A nanobody against a DUF1659 protein from Thermosyntropha

The starting design was a 120-residue nanobody that lay across the strands of a DUF1659 domain-containing protein from Thermosyntropha, using all three CDRs and a little framework. All structures and binding effects here came from computer models, and none was measured.

Target sequence, possibly a single domain of the protein: MAQSIPVQNDLVVLLENGTSTTGRPLTKRLSYKNVKLTASDDDVYAVAQGIIGLQEKNSLAVYKVSTVEITE

Starting nanobody: DVQLVESGGGLVQAGGSLGLSCAASGTIDNVLFVGWYRQAPGKQREMVATSTRDGTANYADSAKGRFTISRDNAKNTVYLQMNSLKPEDTAVYYCNYDYQLTPDEREDYWGQGTQVTVSS

Predicted starting complex, target first:
């Protein structure tokens, strides 16, 4: 019987980052590895908004990237 | 896959107006950027207008003040209103939907293009 074991959460913030030479919008990724596994989504989002408030570039998205191990 | 269909192109006299539409086969709620690009014969494709999901628009200098990008999420459609058209605006116009599939993976989709011809 398989089980999922949480291993790692990362916070990722995407920001606007201008345009390429052909005019395609560019993005910049801010990545914060090893967020506490017990942190709530509300707390993670609040921290992300705090980080975003210190950036000159506008935010596009906030992700929590979760890695789980699947074991027997 | 998302399919995009442009419409609204045609022949118009200089000083005239055209409205372009780009209908998507699926939801556009998760599209980070929508955009219109154009390609004239013998030239590279260039950006005309882009818009973020929450409506922040960016325009090429040649389009500022004359063109307006907008979107209707309920209809999964993006628009380009083109006013005060000039012969230099003659090109094939393409819509582009640019998705962020994962934090590390972007994928975009292009329409087939619609011809805009502006006579002097």
């Amino acid at each position: 019987m398989a089980q999922s074991i949480p291993v790692q959460n990362d916070l990722v913030v995407l920001l606007e980052n201008g345009t390429s030479t052909t005019g395609r919008p560019l993005t910049k990724r801010l990545s914060y590895k090893n967020v506490k596994l017990t942190a709530s989504d509300d707390d993670v989002y609040a921290v992300a908004q705090g980080i975003i408030g210190l950036q000159e570039k506008n935010s596009l998205a906030v992700y929590k990237v979760s890695t789980v191990e699947i074991t027997e | 896959d998302v399919q995009l269909v442009e419409s609204g192109g045609g022949l118009v006299q200089a000083g005239g107006s055209l409205g372009l539409s780009c209908a998507a086969s699926g939801t556009i709620d998760n599209v980070l950027f929508v955009g219109w690009y154009r390609q004239a014969p013998g030239k590279q494709r260039e950006m005309v207008a882009t818009s973020t999901r929450d409506g922040t628009a960016n325009y090429a200098d040649s389009a500022k003040g004359r063109f307006t990008i907008s979107r209707d999420n309920a209809k999964n459609t993006v628009y380009l209103q083109m006013n005060s058209l000039k012969p230099e605006d003659t090109a094939v116009y393409y819509c582009n939907y640019d998705y962020q599939l994962t934090p590390d993976e972007r994928e975009d989709y292009w329409g087939q293009g619609t011809q805009v011809t502006v006579s002097s």

Numbering is sequential along each chain and follows no antibody scheme. The nanobody's CDR1 and CDR2 covered target P25 and L60. Its CDR3 lay over target V12, L14, Y63 and V65 and formed salt bridges with target R24 and R29. All substitutions below are in the nanobody.

D98E lengthened a CDR3 acid that paired with target R24. Predicted binding was essentially unchanged. The glutamate kept the salt bridge and also leaned against the arginine, so either length seemed tolerable, and the starting design remained the current lead.

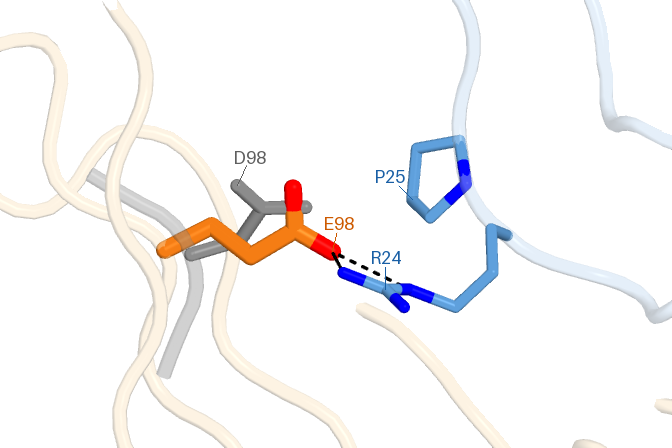
D98E beside target R24 and P25, with the old side chain gray, the new one orange and target residues blue. Here and below, any dashes link polar atoms that lie close in one sampled model; the text follows the consensus of the predictions, so the two can differ.

D98Y+D108N replaced both CDR3 acids that bridged to target R24. Predicted binding fell sharply, and the model could no longer place the nanobody reliably. Leaving the arginine without any acidic partner was a plausible cause, though neither substitution was tested alone.

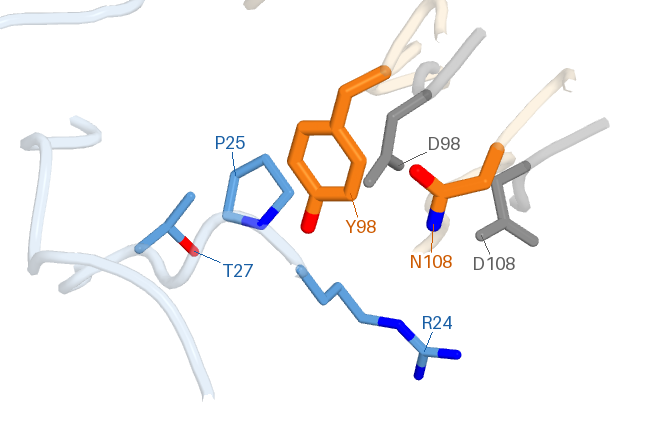
D98Y+D108N near target R24, P25 and T27.

F33M changed the CDR1 ring that rested on target P25, T27 and L60. With methionine there, predicted binding was weaker than for the current lead. Of the three, it reached only P25, and nanobody T50 lost its own contact with that proline. A flexible chain probably covered this patch less well than a flat ring.

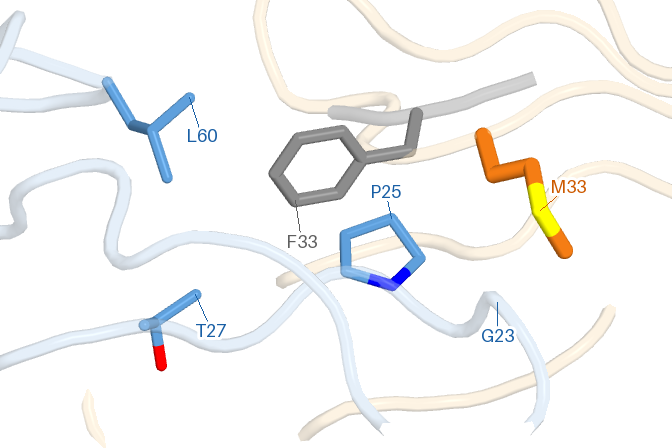
F33M with target G23, P25, T27 and L60.

Q100K altered a CDR3 residue lying against target L14 and Y63. Modelled binding deteriorated. The lysine kept L14 but lost Y63, and nanobody R53 gave up its hydrogen bond to the target L60 backbone. A charge may have been poorly suited to this largely nonpolar surface.

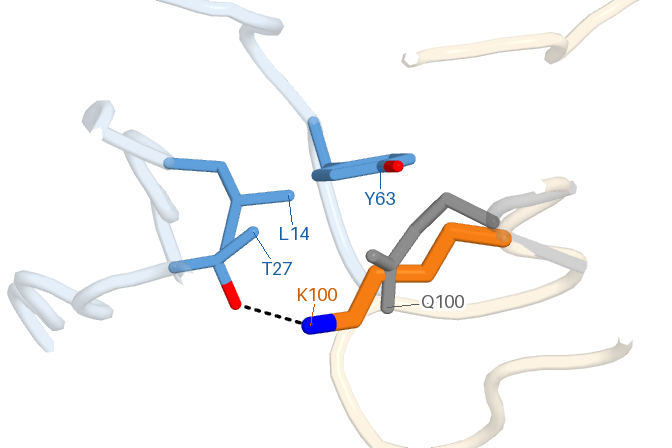
Q100K with target L14, T27 and Y63.

F33Y+Q100G+T102S changed the ring over target P25, T27 and L60, the glutamine on L14 and Y63, and a CDR3 threonine with no consistent contact. The prediction moved downward. Y33 kept P25 and L60 and hydrogen-bonded to target E16, while G100 and S102 only grazed Y63. Thinner CDR3 packing may have contributed, but the effects could not be separated.

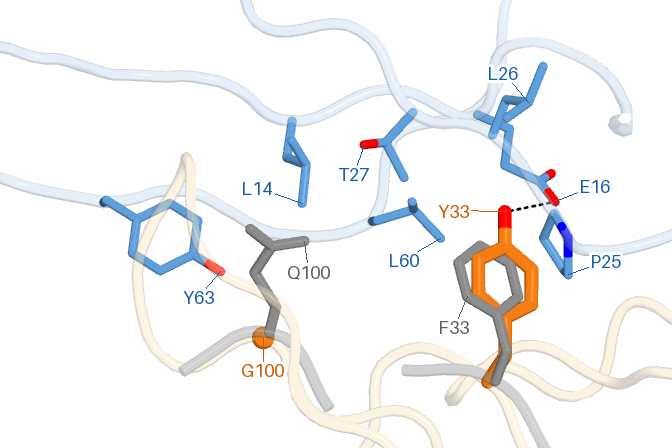
F33Y+Q100G with target L14, E16, P25, T27, L60 and Y63.

F33G removed the side chain that spanned target P25, T27 and L60. Binding was predicted to be weaker, and no dependable binding arrangement emerged. Together with the methionine result, this suggested that the ring helped seat the nanobody.

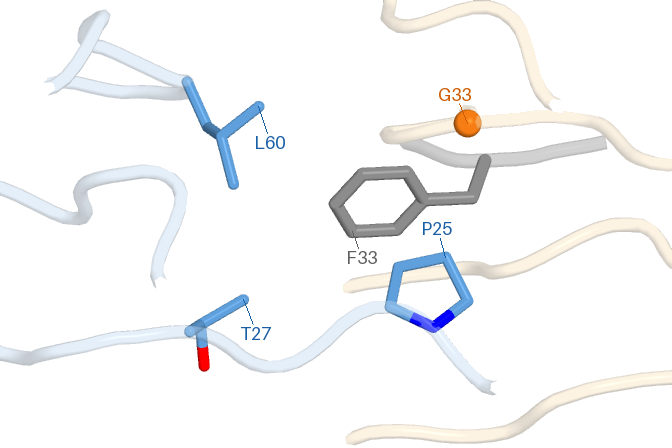
F33G with target P25, T27 and L60.

T56R replaced a CDR2 threonine that had no regular contact with the target. Predicted binding improved, and this design became the current lead. The arginine formed a salt bridge with target E16, lay against N58 and hydrogen-bonded to the S59 backbone. Its length and charge apparently let it reach an acid that the threonine could not.

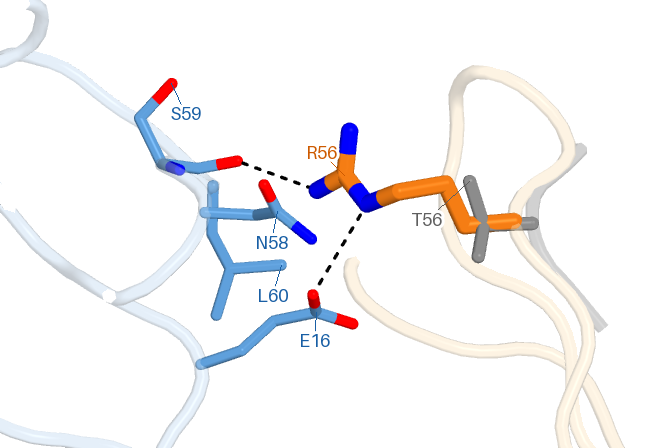
T56R with target E16, N58, S59 and L60.

D54F changed another CDR2 residue without a lasting target contact. The prediction moved upward, and F54 was carried forward alongside R56. The ring settled on target L60, and covering more of that leucine probably outweighed the loss of the hydrogen bond from R56 to target S59.

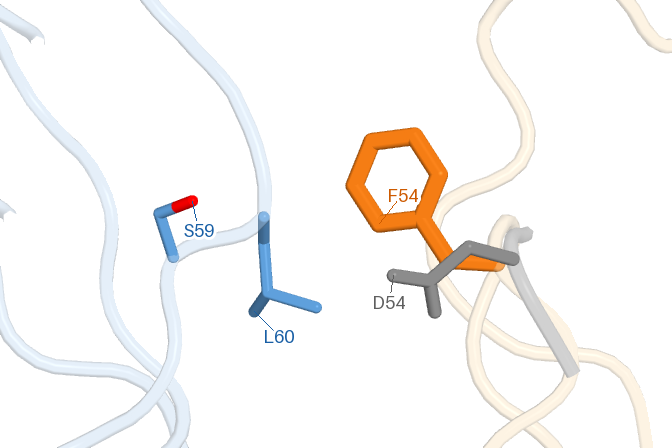
D54F beside target S59 and L60.

T50R+R53K+R56K altered the CDR2 residues that touched target P25, the L60 backbone, and E16 and N58, respectively. Predicted binding was much weaker than for the current lead. K56 preserved its contacts, and R50 kept P25 while hydrogen-bonding to target T19. However, K53 lost the backbone hydrogen bond, and framework M47 left target G23. Crowding at 50 or the loss of arginine's hydrogen-bonding head at 53 could have been responsible.

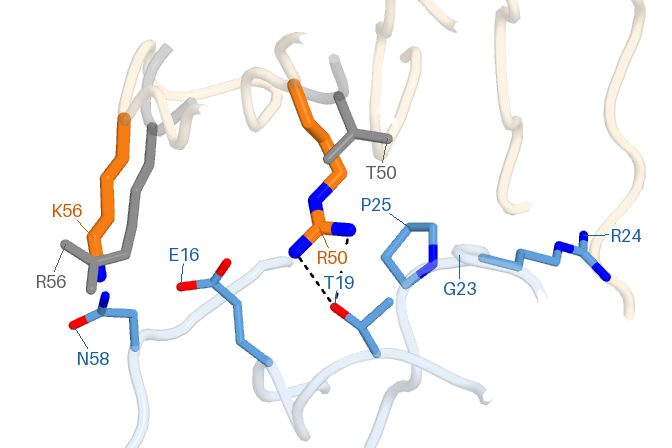
T50R+R56K with target E16, T19, G23, R24, P25 and N58.

D98I+D104Y replaced CDR3 acids that bridged to target R24 and R29, respectively. Modelled binding improved, and the pair joined the current lead. I98 sat on target P25, which nanobody T50 no longer touched, and Y104 lay against target R29 and V65. Nonpolar packing seemed to more than repay the lost salt bridges. Unlike in D98Y+D108N, D108 was still available to target R24.

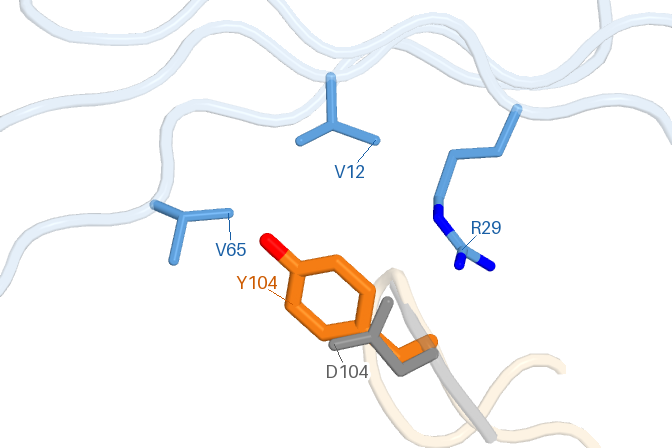
D104Y with target V12, R29 and V65.

Q100W+T102Y enlarged the glutamine on target L14 and the threonine that brushed Y63. The prediction went down. W100 spread over target V12, L14, R29 and Y63, and Y102 reached V65, but nanobody P103 lost its hold on V12, Y63 and V65. The rings appeared to displace a proline that had already fitted well.

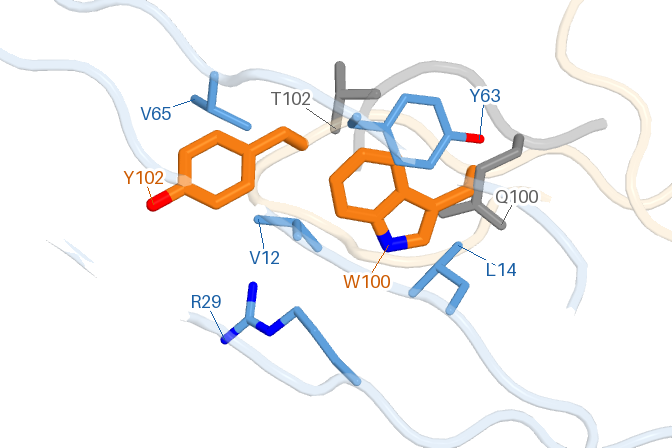
Q100W+T102Y with target V12, L14, R29, Y63 and V65.

P103K replaced that proline on target V12, Y63 and V65. With lysine in place, predicted binding was weaker. It kept only V65 of the three and made a backbone hydrogen bond to target R29, while nanobody Q100 and Y104 also lost packing. The proline had probably both filled the patch and held the loop in shape.

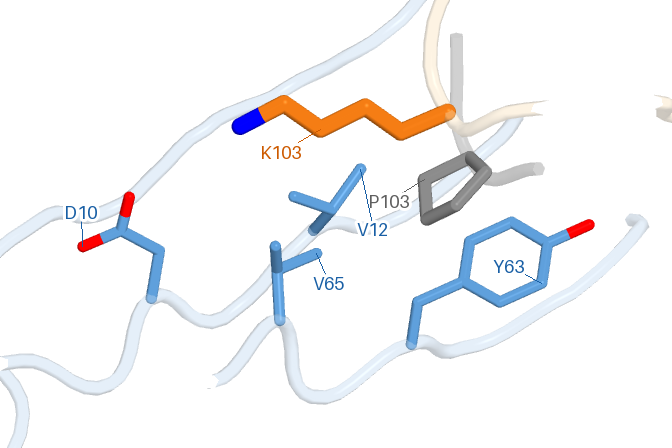
P103K with target D10, V12, Y63 and V65.

F33Y+Y99V+Q100G changed the ring on target P25, T27 and L60, a CDR3 tyrosine with no persistent contact, and the glutamine on L14. Predicted binding improved, and all three substitutions entered the current lead. Y33 covered P25 and L60, V99 still made no regular contact, and the G100 backbone hydrogen-bonded to target Y63. Nanobody M47 gained a backbone hydrogen bond with target T22, T50 returned to P25 and I98 reached R24, although Y104 left V65 and hydrogen bonds to the G23 and P25 backbones disappeared. Glycine may have let the loop resettle. Yet F33Y and Q100G had also appeared together in a losing design, so their value seemed to depend on the surrounding sequence.

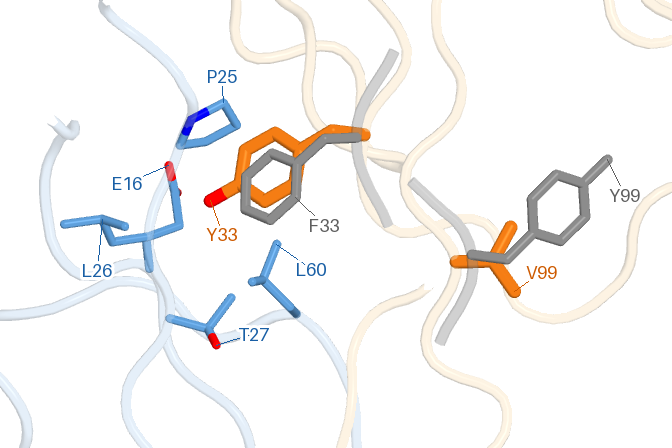
F33Y+Y99V with target E16, P25, L26, T27 and L60.

I98E+T102S+R106N replaced the isoleucine on target R24 and P25, the threonine skimming Y63, and a CDR3 arginine that by then lay on L14 and hydrogen-bonded to T27. The prediction turned downward. E98 bridged to R24, N106 hydrogen-bonded to T27 and R29, and S102 made only glancing contact. Packing by 98 on P25, 106 on L14 and 104 on R29 was lost, as was the bond from G100 to Y63. The new polar contacts apparently did not compensate.

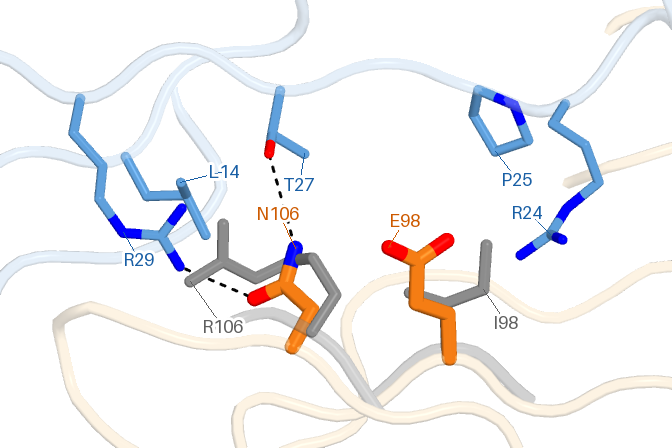
R106N+I98E with target L14, R24, P25, T27 and R29.

Y33E put an acid in place of the ring on target P25 and L60. Binding was predicted to be weaker than for the current lead. The glutamate kept L60 but lost P25 and sat close to the like charge of target E16. Nanobody M47 and T50 also lost their contacts with target T22, G23 and P25. Repulsion and the missing ring probably both mattered.

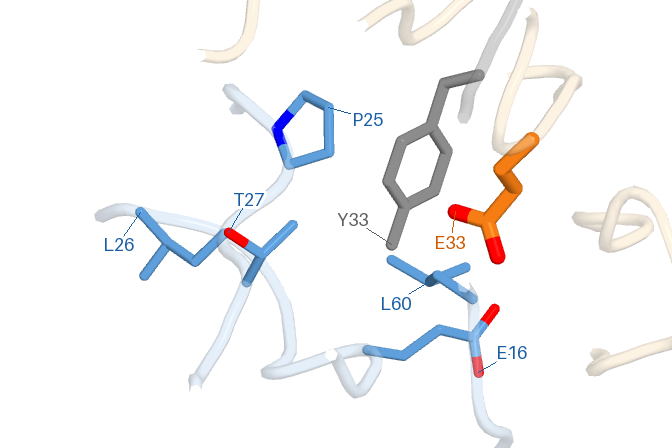
Y33E with target E16, P25, L26, T27 and L60.

Y33R put a positive charge in place of the same ring on target P25 and L60. Predicted binding deteriorated greatly. The arginine did form a salt bridge with target E16, but it lost P25, the nanobody shifted, and the same M47 and T50 contacts disappeared. With both charges faring poorly, the position appeared to need an aromatic shape more than a partner for E16.

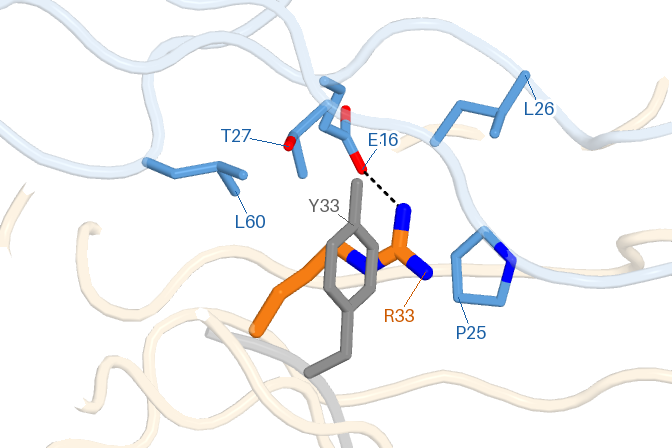
Y33R with target E16, P25, L26, T27 and L60.

F54L+I98D changed the ring on target L60 and the isoleucine on R24 and P25. The prediction moved downward. L54 merely brushed target S59, and D98 regained its salt bridge with R24 but left P25. Nanobody R53 lost its bond to the L60 backbone, and R106 moved off L14 toward the like charge of R24. Lost packing was a likely cause, though it could not be assigned to either substitution alone.

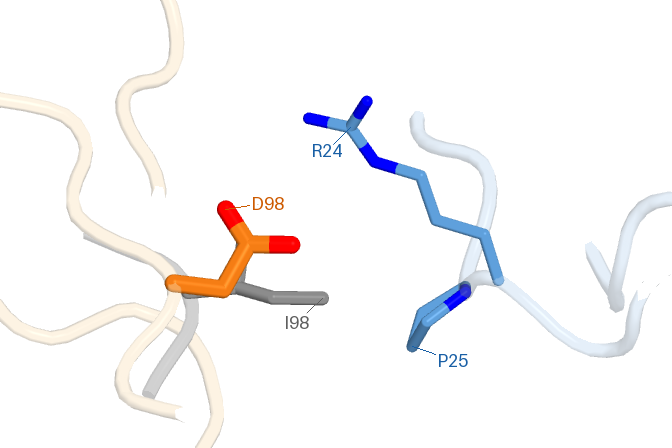
I98D with target R24 and P25.

The best design overall carried F33Y+D54F+T56R+D98I+Y99V+Q100G+D104Y. It was predicted to bind far better than the start, and its interface was modelled with confidence.

Final nanobody: DVQLVESGGGLVQAGGSLGLSCAASGTIDNVLYVGWYRQAPGKQREMVATSTRFGRANYADSAKGRFTISRDNAKNTVYLQMNSLKPEDTAVYYCNYIVGLTPYEREDYWGQGTQVTVSS

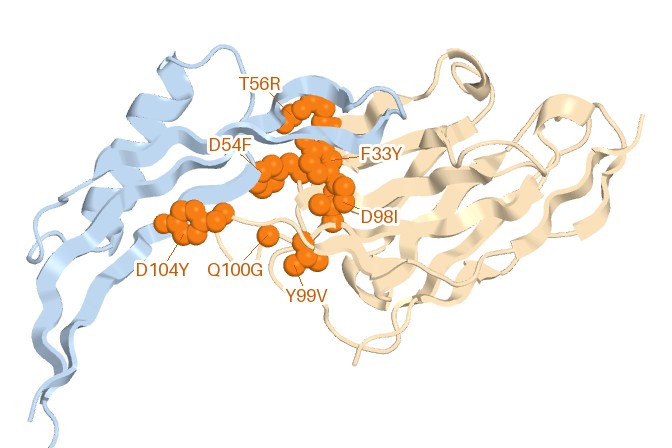
The final complex, with the target pale blue, the nanobody pale orange and side chains that differ from the start shown as orange spheres.

On this target, the predictions favored covering P25 and L60 with aromatic rings, one at nanobody position 33 spanning both and another at 54 on L60. They favored arginine at 56 to pair with target E16, and proline at 103 on target V12, Y63 and V65. These preferences had support from single substitutions.

From combined substitutions, and so less certainly, they favored isoleucine at 98 against target R24 and P25, tyrosine at 104 along R29, and glycine at 100 together with V99 and Y33. They also favored retaining nanobody T50 on target P25, R53 at the L60 backbone, R106 on L14 and T27, and an acid at 108 for R24. They disfavored charged or ringless residues at 33, lysine at 100 or 103, large rings at 100 and 102 together, and removing both acids facing target R24. Throughout, a new salt bridge tended to help the prediction only when the existing packing survived.